User: I have two sequences and want to learn what makes one a better partner for the other. The target is an SMI1/KNR4 family protein from Bacillota, possibly only one domain of it.
Target: MSISFEYSFKPTNTEKIREFELKYNIVLPEDYKKFLLESNGGKPNIRRFQTADEIHTSSLMLLFPLSAEKEPNLVNIYKEFNMEGLIHSDFLAIGADPMENKICICIKGNNIGSIYYWSLDMEEFNEDEYVPSYKYMSLVAKNFNDFINGLFVPED
The binder is a 67-residue minibinder.
Starting binder: MSKKKRTKRRYRSFAEDVRRIAANNPEEVMDELRRKLKKLDPGSDEYWRTFYFLGQIIDYVAILRSQ

The predicted pose of the binder on its target:
Amino acid sequence: MSISFEYSFKPTNTEKIREFELKYNIVLPEDYKKFLLESNGGKPNIRRFQTADEIHTSSLMLLFPLSAEKEPNLVNIYKEFNMEGLIHSDFLAIGADPMENKICICIKGNNIGSIYYWSLDMEEFNEDEYVPSYKYMSLVAKNFNDFINGLFVPED
Amino acid sequence: MSKKKRTKRRYRSFAEDVRRIAANNPEEVMDELRRKLKKLDPGSDEYWRTFYFLGQIIDYVAILRSQ
Repeated sequence: MSISFEYSFKPTNTEKIREFELKYNIVLPEDYKKFLLESNGGKPNIRRFQTADEIHTSSLMLLFPLSAEKEPNLVNIYKEFNMEGLIHSDFLAIGADPMENKICICIKGNNIGSIYYWSLDMEEFNEDEYVPSYKYMSLVAKNFNDFINGLFVPED
Repeated sequence: MSKKKRTKRRYRSFAEDVRRIAANNPEEVMDELRRKLKKLDPGSDEYWRTFYFLGQIIDYVAILRSQ
């Protein structure tokens, strides 16, 4: 089932994706890479989601483009969160909800490809003692395609 | 204050602004932002920041109203 967008970005290509992976020594899940090639991020029209434990319901306000002149984008997000040690290294933030919490994809560890909701607003960032963890990561879907296909419209 | 602390505070502050607006006559603020967008150059950084902020308010209000 195809996804439609309220807002979308200029296309990317295989070579730009490979450059990103090589520069940061990461491997993106294949279903997510296929999505980036079909649509380089964007704001989906149908965008509500719920975490698997049913505790959080939110909206996928934006899926980040690979790179752009404007923020947010995957390159700047990786620099801001992964390189600065704010997000656990298993994860890459790939989208945002309206509260600036993040939708993340697992790029390392035991759950590669799984989609998590990161409650960034709940993190107690003590700069000198902060160690990133899974504490505020809530499972949404087992892979990117299931996440996209599970998006829904809110009930009135 | 170090980079990490400033980054963390910035994201928390943005969320608080969205919550406050959603609780206090969000339609009026949304209309104001829409009018601002009509005056701004679509290619400018200010246009994008305004468009993004409006989107945050719209989506958060929709979440609140669906509960």
Where do they meet?

Reply: The binder uses two helices. Helix 1 runs past an acidic stretch of the target that includes Glu80, Asp121 and Glu127, with greasy Phe81, Leu86, Leu120 and Phe125 among the acids. Helix 3 covers Met61, Pro98 and Met99 and reaches the basic residues Arg47, Arg48 and Lys70. Everything here, structures and outcomes alike, is a prediction model's reading of the interface; nothing was measured in a lab.

User: The first step is Val18Ala. Which better describes this variant: a stronger predicted binder than the parent sequence, or a weaker one?

Reply: A much weaker one, by prediction, so the parent sequence stays. Binder Val18, on helix 1, rests against target Met99. With Ala there, the model no longer places the binder with confidence, so no new contacts can be read. Ala is smaller and offers Met99 less greasy surface, which may be the reason.

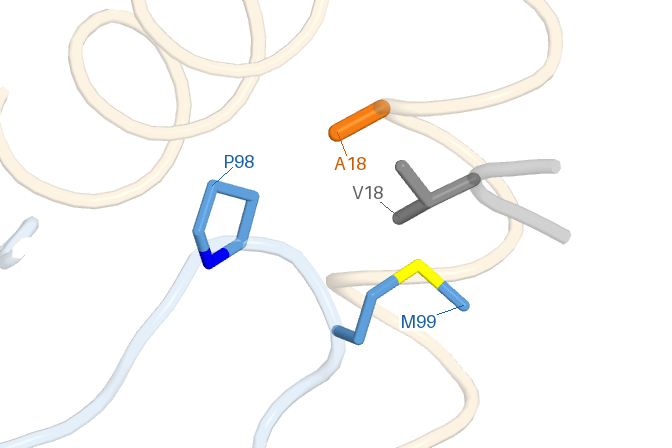
Close-up of Val18Ala, with the old side chain in gray, the new one in orange, and target residues Pro98 and Met99 in blue. These views use one predicted model apiece and draw its polar contacts as dashes; the description keeps to bonds found in a majority of the models.

User: Suppose the parent sequence acquires Lys5Leu + Arg10Thr + Val18Ala. Which direction would predicted binding move?

Reply: Steeply downward, most likely, and the parent sequence is kept. In helix 1 of the binder, Lys5 lies against target Glu127 and Arg10 forms a salt bridge with target Glu80. Leu and Thr carry no charge to offer those acids, a plausible cost. But Val18Ala alone was already predicted to be very harmful, and the model gives no trustworthy pose, so the other two replacements can't be judged separately.

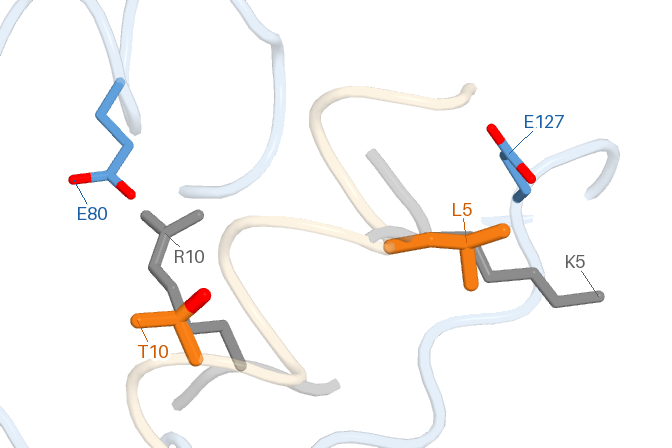
Close-up of Lys5Leu and Arg10Thr, laid onto the earlier design's pose, with target residues Glu80 and Glu127.

User: Next, Thr7Lys + Gln56Phe. Is predicted binding lost with this pair?

Reply: Yes, it declines sharply, and the parent sequence is unchanged. Binder Thr7 touches target Glu80 and Leu86. On helix 3, binder Gln56 lies against target Met61 and Pro98 and hydrogen-bonds to Glu100 and to the backbone of Pro98. Phe can't make those side-chain hydrogen bonds, which may matter. Still, the variant's placement is too uncertain to read, and the pair can't be split.

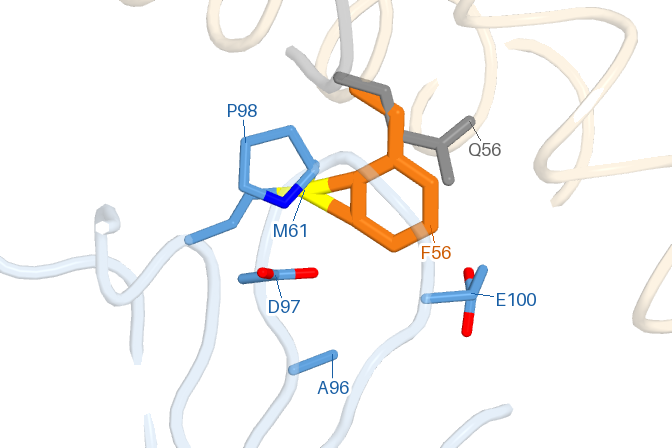
Close-up of Gln56Phe with target residues Met61, Ala96, Asp97, Pro98 and Glu100.

User: A basic question about Thr7Val + Lys38Glu + Gln56Asn: what does this set do to predicted affinity?

Reply: It raises it, so this variant becomes the parent sequence. Binder Val7 keeps its contact with target Leu86 but loses the one with Glu80. Asn56 keeps everything Gln56 had: Met61, Pro98 and both hydrogen bonds. Residue 38, on helix 2, has no steady target contact before or after. Elsewhere, binder Asp59 loses a hydrogen bond to target Ser59. These contacts don't explain the gain, and it can't be credited to any one replacement.

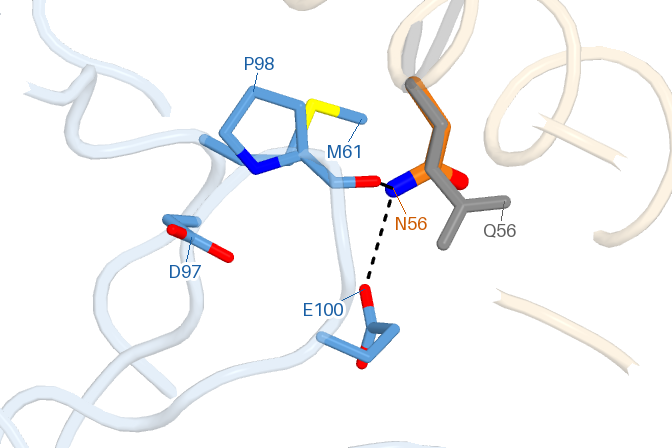
Close-up of Gln56Asn with target residues Met61, Asp97, Pro98 and Glu100.

User: Imagine a version that differs from this new parent sequence only by Phe14Thr. How would its predicted affinity compare?

Reply: Far lower than the reference, so the replacement is not carried forward. Binder Phe14, on helix 1, lies against target Met99 and Glu100. Thr is much smaller and has no aromatic ring, so lost greasy contact with Met99 is a possible cause. The model offers no reliable pose to check that against.

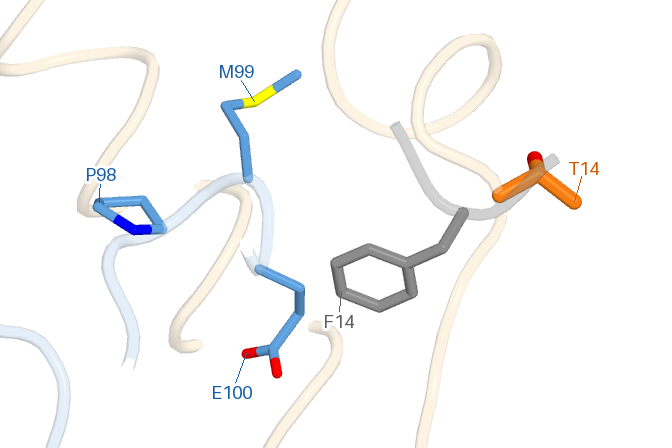
Close-up of Phe14Thr, laid onto the earlier design's pose, with target residues Pro98, Met99 and Glu100.

User: Predict the direction in which Lys8Met + Arg10Lys shifts affinity for the target.

Reply: Upward; affinity is expected to rise, and this becomes the parent sequence. Binder Lys8 touched only target Phe125, whereas Met8 reaches Leu86, Leu120 and Phe125. Lys10 keeps the salt bridge with Glu80 and adds one with Glu71. Nearby, binder Val7 now meets target Phe81, and Arg12 hydrogen-bonds to the backbone of Leu120. A greasy side chain among greasy neighbors probably helps, though the two replacements were made together.

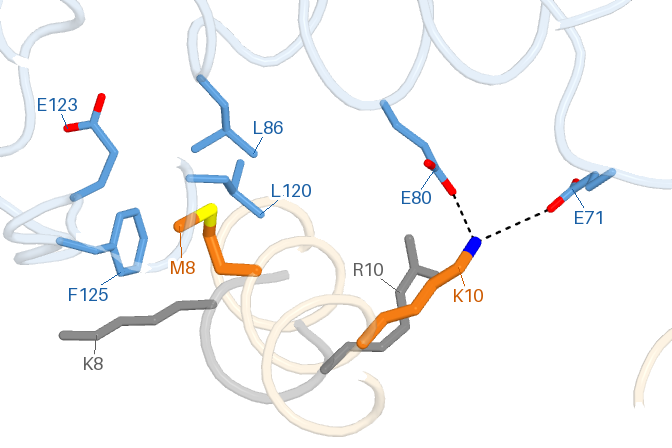
Close-up of Lys8Met and Arg10Lys with target residues Glu71, Glu80, Leu86, Leu120, Glu123 and Phe125.

User: Now Asn56Trp. Which better describes this variant: a stronger predicted binder than the parent sequence, or a weaker one?

Reply: A far weaker one in the model's view, and the parent sequence stays. In this parent, Asn56 touches target Pro98. Trp56 touches more: Met61, Ala96, Asp97, Pro98 and Glu100. Meanwhile binder Tyr52 loses its hydrogen bond to Glu100, Val18 its contact with Met99, and Arg19 its salt bridge with Asp121. The large ring may gain its own contacts at its neighbors' expense.

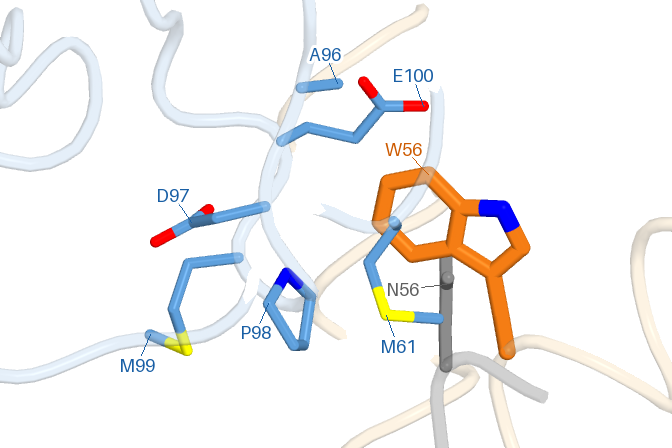
Close-up of Asn56Trp with target residues Met61, Ala96, Asp97, Pro98, Met99 and Glu100.

User: If the parent sequence acquires Met8Gly + Tyr11Trp, which direction would predicted binding move?

Reply: Downward, most likely, and by a lot; neither replacement is kept. Gly8 has no side chain, and the contacts with target Leu86, Leu120 and Phe125 vanish. Binder Tyr11, also on helix 1, hydrogen-bonds to target Glu80 and rests on Glu80, Phe81, Glu100 and Lys102. Trp11 keeps the last three but loses Glu80. The missing greasy side chain at 8 is a likely factor, but the pair leaves the shares unsettled.

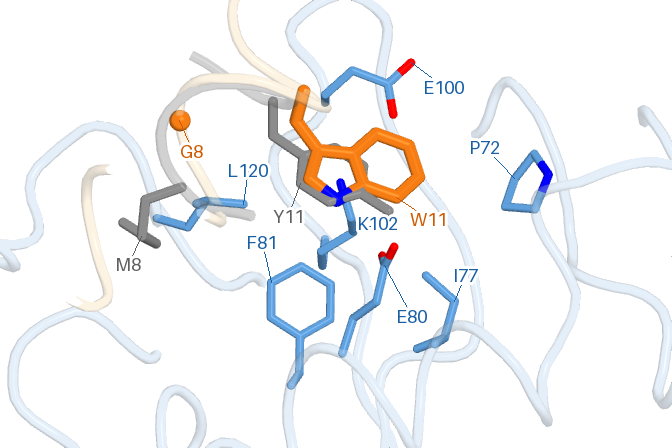
Close-up of Met8Gly and Tyr11Trp with target residues Pro72, Ile77, Glu80, Phe81, Glu100, Lys102 and Leu120.

User: Take Phe14Thr again, this time in the current parent sequence. Is predicted binding lost?

Reply: No, it's gained in the model, and Thr14 joins the parent sequence. Here both Phe14 and Thr14 touch target Glu100. Around them, binder Tyr52 picks up Met61 and Pro72 and Asn56 regains a hydrogen bond to Glu100, while Asp59 gives up its contacts with Ser59 and Met61. The same replacement looked very harmful before Met8 and Lys10 were present, so its effect depends on the background. The contacts don't show why.

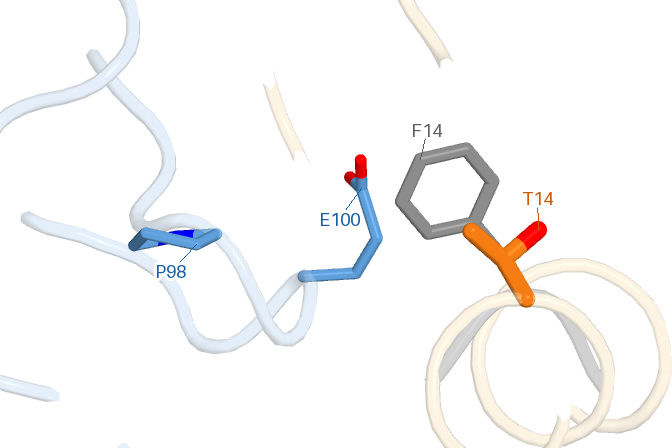
Close-up of Phe14Thr with target residues Pro98 and Glu100.

User: What does Lys10Arg + Tyr11Gln + Arg12His do to predicted affinity?

Reply: It reduces it greatly, so the parent sequence is retained. Arg10 keeps the salt bridge with target Glu80. Gln11 loses Tyr11's contacts with Glu80 and Glu100, though it gains a hydrogen bond to Lys102 and a contact with Leu120. Arg12 had hydrogen-bonded to the backbone of target Leu120 and Glu123; His12 only grazes Leu120 and Asp121. Losses at 11 and 12 are the likelier causes, but they aren't separated.

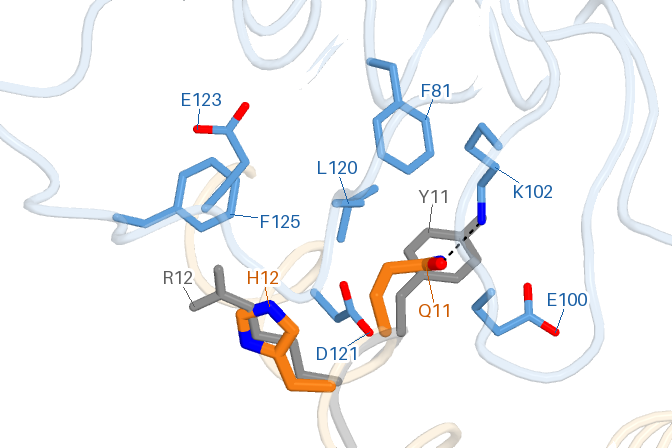
Close-up of Tyr11Gln and Arg12His with target residues Phe81, Glu100, Lys102, Leu120, Asp121, Glu123 and Phe125.

User: Imagine a version that differs from the parent sequence only by Met8Leu. How would its predicted affinity compare?

Reply: About the same, so the parent sequence stands. Leu8 touches the same three target residues as Met8: Leu86, Leu120 and Phe125. Both side chains are greasy and similar in size, which probably makes them interchangeable here.

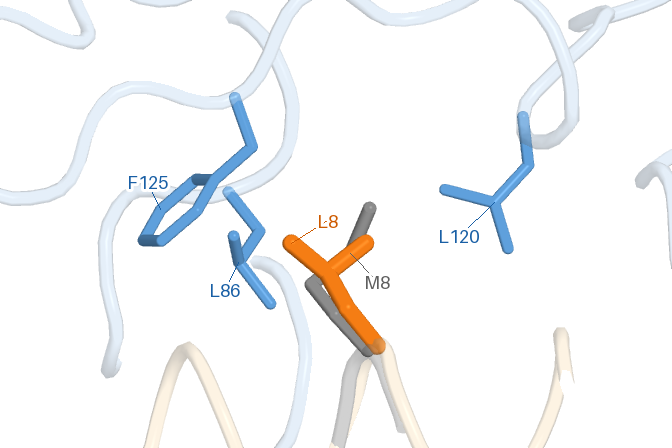
Close-up of Met8Leu with target residues Leu86, Leu120 and Phe125.

User: Predict the direction in which Val7Arg shifts affinity for the target.

Reply: Downward; affinity is expected to drop plainly, and Val7 stays. Val7 rests on target Glu80, Phe81 and Leu86. Arg7 forms a salt bridge with Glu84 and still touches Leu86, but leaves Glu80 and Phe81. Binder Lys3 and Lys4 also lose their contacts with Glu84. The new charge pairing apparently doesn't repay the lost greasy contact with Phe81.

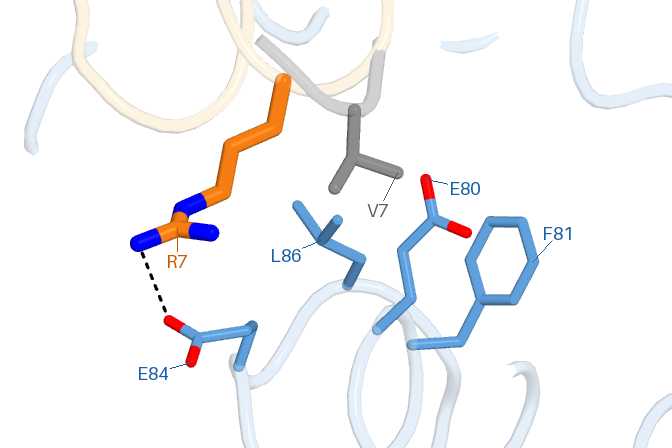
Close-up of Val7Arg with target residues Glu80, Phe81, Glu84 and Leu86.

User: For Val7Thr + Met8Phe, which fits better: a stronger predicted binder than the parent sequence, or a weaker one?

Reply: A much weaker one, as modelled, and the parent sequence remains. Thr7 keeps target Glu80 and Leu86 but loses Phe81. Phe8 keeps all of Met8's contacts and adds Glu123, yet binder Arg12 loses its hydrogen bond to the backbone of Leu120. Thr is more polar than Val and Phe bulkier than Met; either could hurt, and the pair doesn't say which.

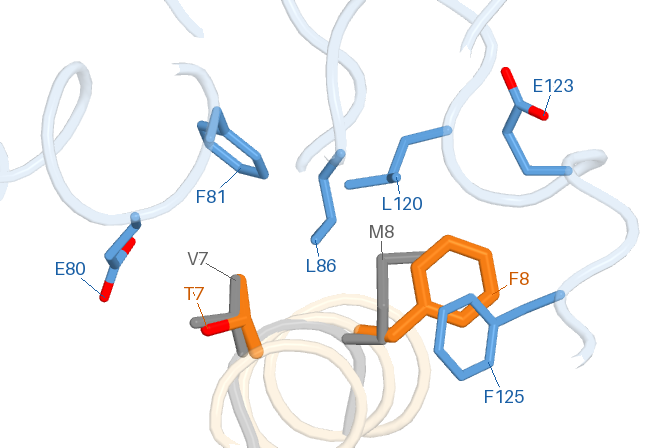
Close-up of Val7Thr and Met8Phe with target residues Glu80, Phe81, Leu86, Leu120, Glu123 and Phe125.

User: If the parent sequence acquires Asp59Glu, which direction would predicted binding move?

Reply: Probably nowhere; it stays roughly flat, and Asp59 is kept. On helix 3, Asp59 forms salt bridges with target Lys43 and Arg47. Glu59 pairs with Arg47 and Arg48 instead, and hydrogen-bonds to Ser59. Against that, binder Tyr52 loses Met61 and Pro72, and Asn56 its hydrogen bond to Glu100. Either acid can serve this basic patch, so gains and losses may cancel.

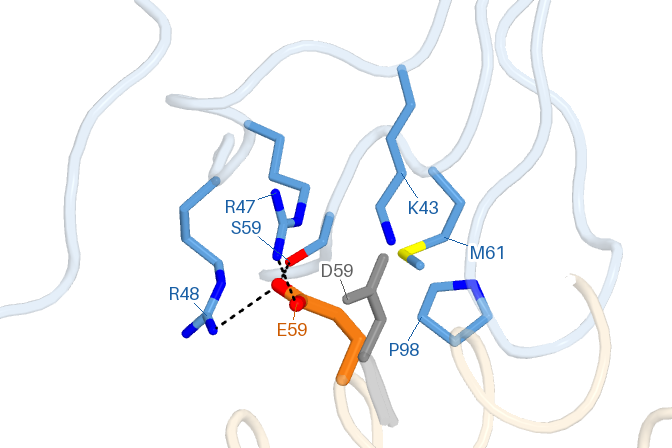
Close-up of Asp59Glu with target residues Lys43, Arg47, Arg48, Ser59, Met61 and Pro98.

User: Is predicted binding lost with Lys4Leu + Lys10Arg?

Reply: No, it's roughly preserved, without a gain that would change the parent sequence. Leu4 touches the same target residues as Lys4: Glu84, Leu86 and Phe125. Arg10 keeps the salt bridge with Glu80, as expected when one positive charge replaces another. Binder Ser2 does lose its hydrogen bond to Glu127, at little apparent cost.

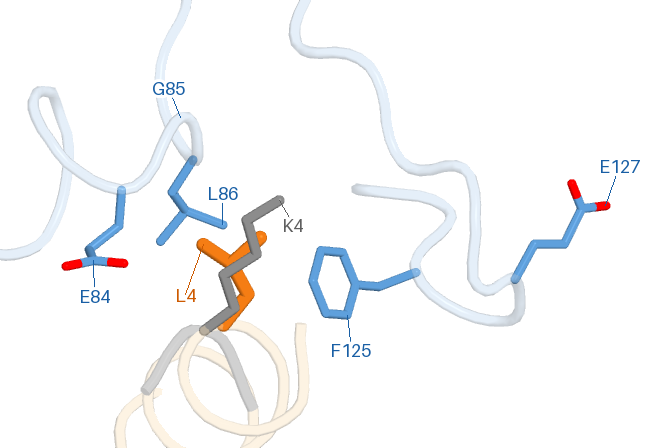
Close-up of Lys4Leu with target residues Glu84, Gly85, Leu86, Phe125 and Glu127.

User: And Lys5His + Asp45Ala + Asp59Glu: what does this set do to predicted affinity?

Reply: It leaves it about where it was, so the parent sequence is unchanged. His5 makes only slight contact with target Phe125 and Glu127. Ala45, on helix 3, can't form Asp45's salt bridge with target Lys70. Glu59 again pairs with Arg47 and Arg48. The Lys70 salt bridge may therefore contribute little, unless another replacement in the set compensates.

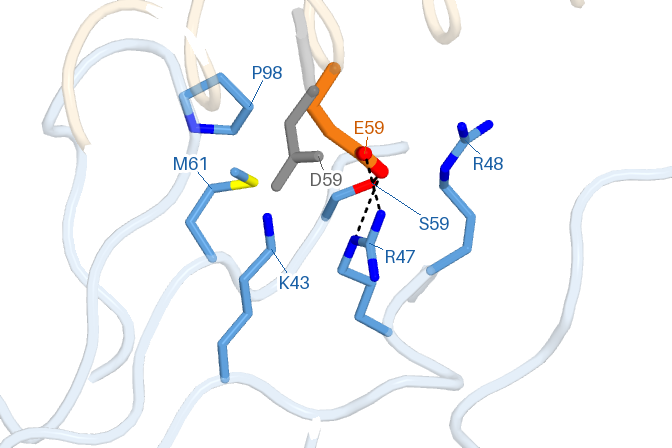
Close-up of Asp59Glu with target residues Lys43, Arg47, Arg48, Ser59, Met61 and Pro98.

User: Which sequence is the overall best, then?

Reply: The one reached when Phe14Thr was accepted. It differs from the start by Thr7Val, Lys8Met, Arg10Lys, Phe14Thr, Lys38Glu and Gln56Asn, and is predicted to bind far more strongly than the start.
Best binder: MSKKKRVMRKYRSTAEDVRRIAANNPEEVMDELRRKLEKLDPGSDEYWRTFYFLGNIIDYVAILRSQ

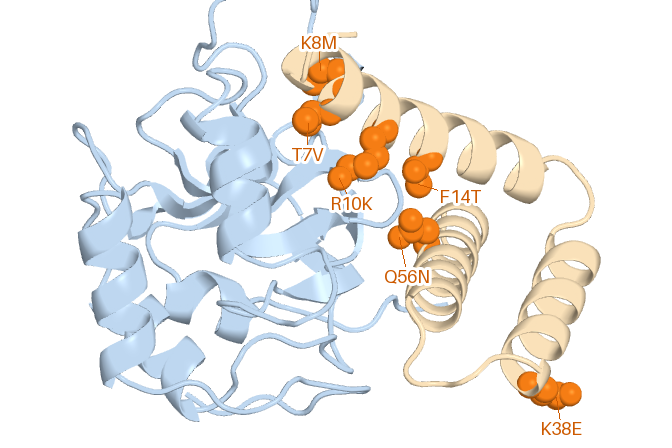
The whole final complex, with the target in pale blue, the binder in pale orange, and the side chains that differ from the start as orange spheres.

User: What does this target want from a binder?

Reply: On helix 1, the predictions favor a greasy face flanked by positive charge. Position 7 suits Val, which meets target Phe81 and Leu86; Arg alone is predicted to be worse. Position 8 suits Met or Leu against Leu86, Leu120 and Phe125, while Gly and Phe appear only in failing pairs. Position 10 wants a positive charge for Glu80, and Lys and Arg both seem to serve. Keep Val18 against Met99, since trimming it to Ala alone is predicted to be very costly. Tyr11 and Arg12 look worth keeping, though their replacements were never tested alone.

On helix 3, position 56 favors a small polar side chain such as Asn beside Pro98 and Glu100. Avoid large aromatics there: Trp alone is predicted to do great harm, however many contacts it makes. Position 59 wants an acid, Asp or Glu, facing Arg47 and its basic neighbors.

Positions 4, 5 and 45 look more tolerant, although that rests on combined replacements. Thr14 is favored only alongside the later helix 1 changes, so a replacement that fails in one background may deserve another try in a different one.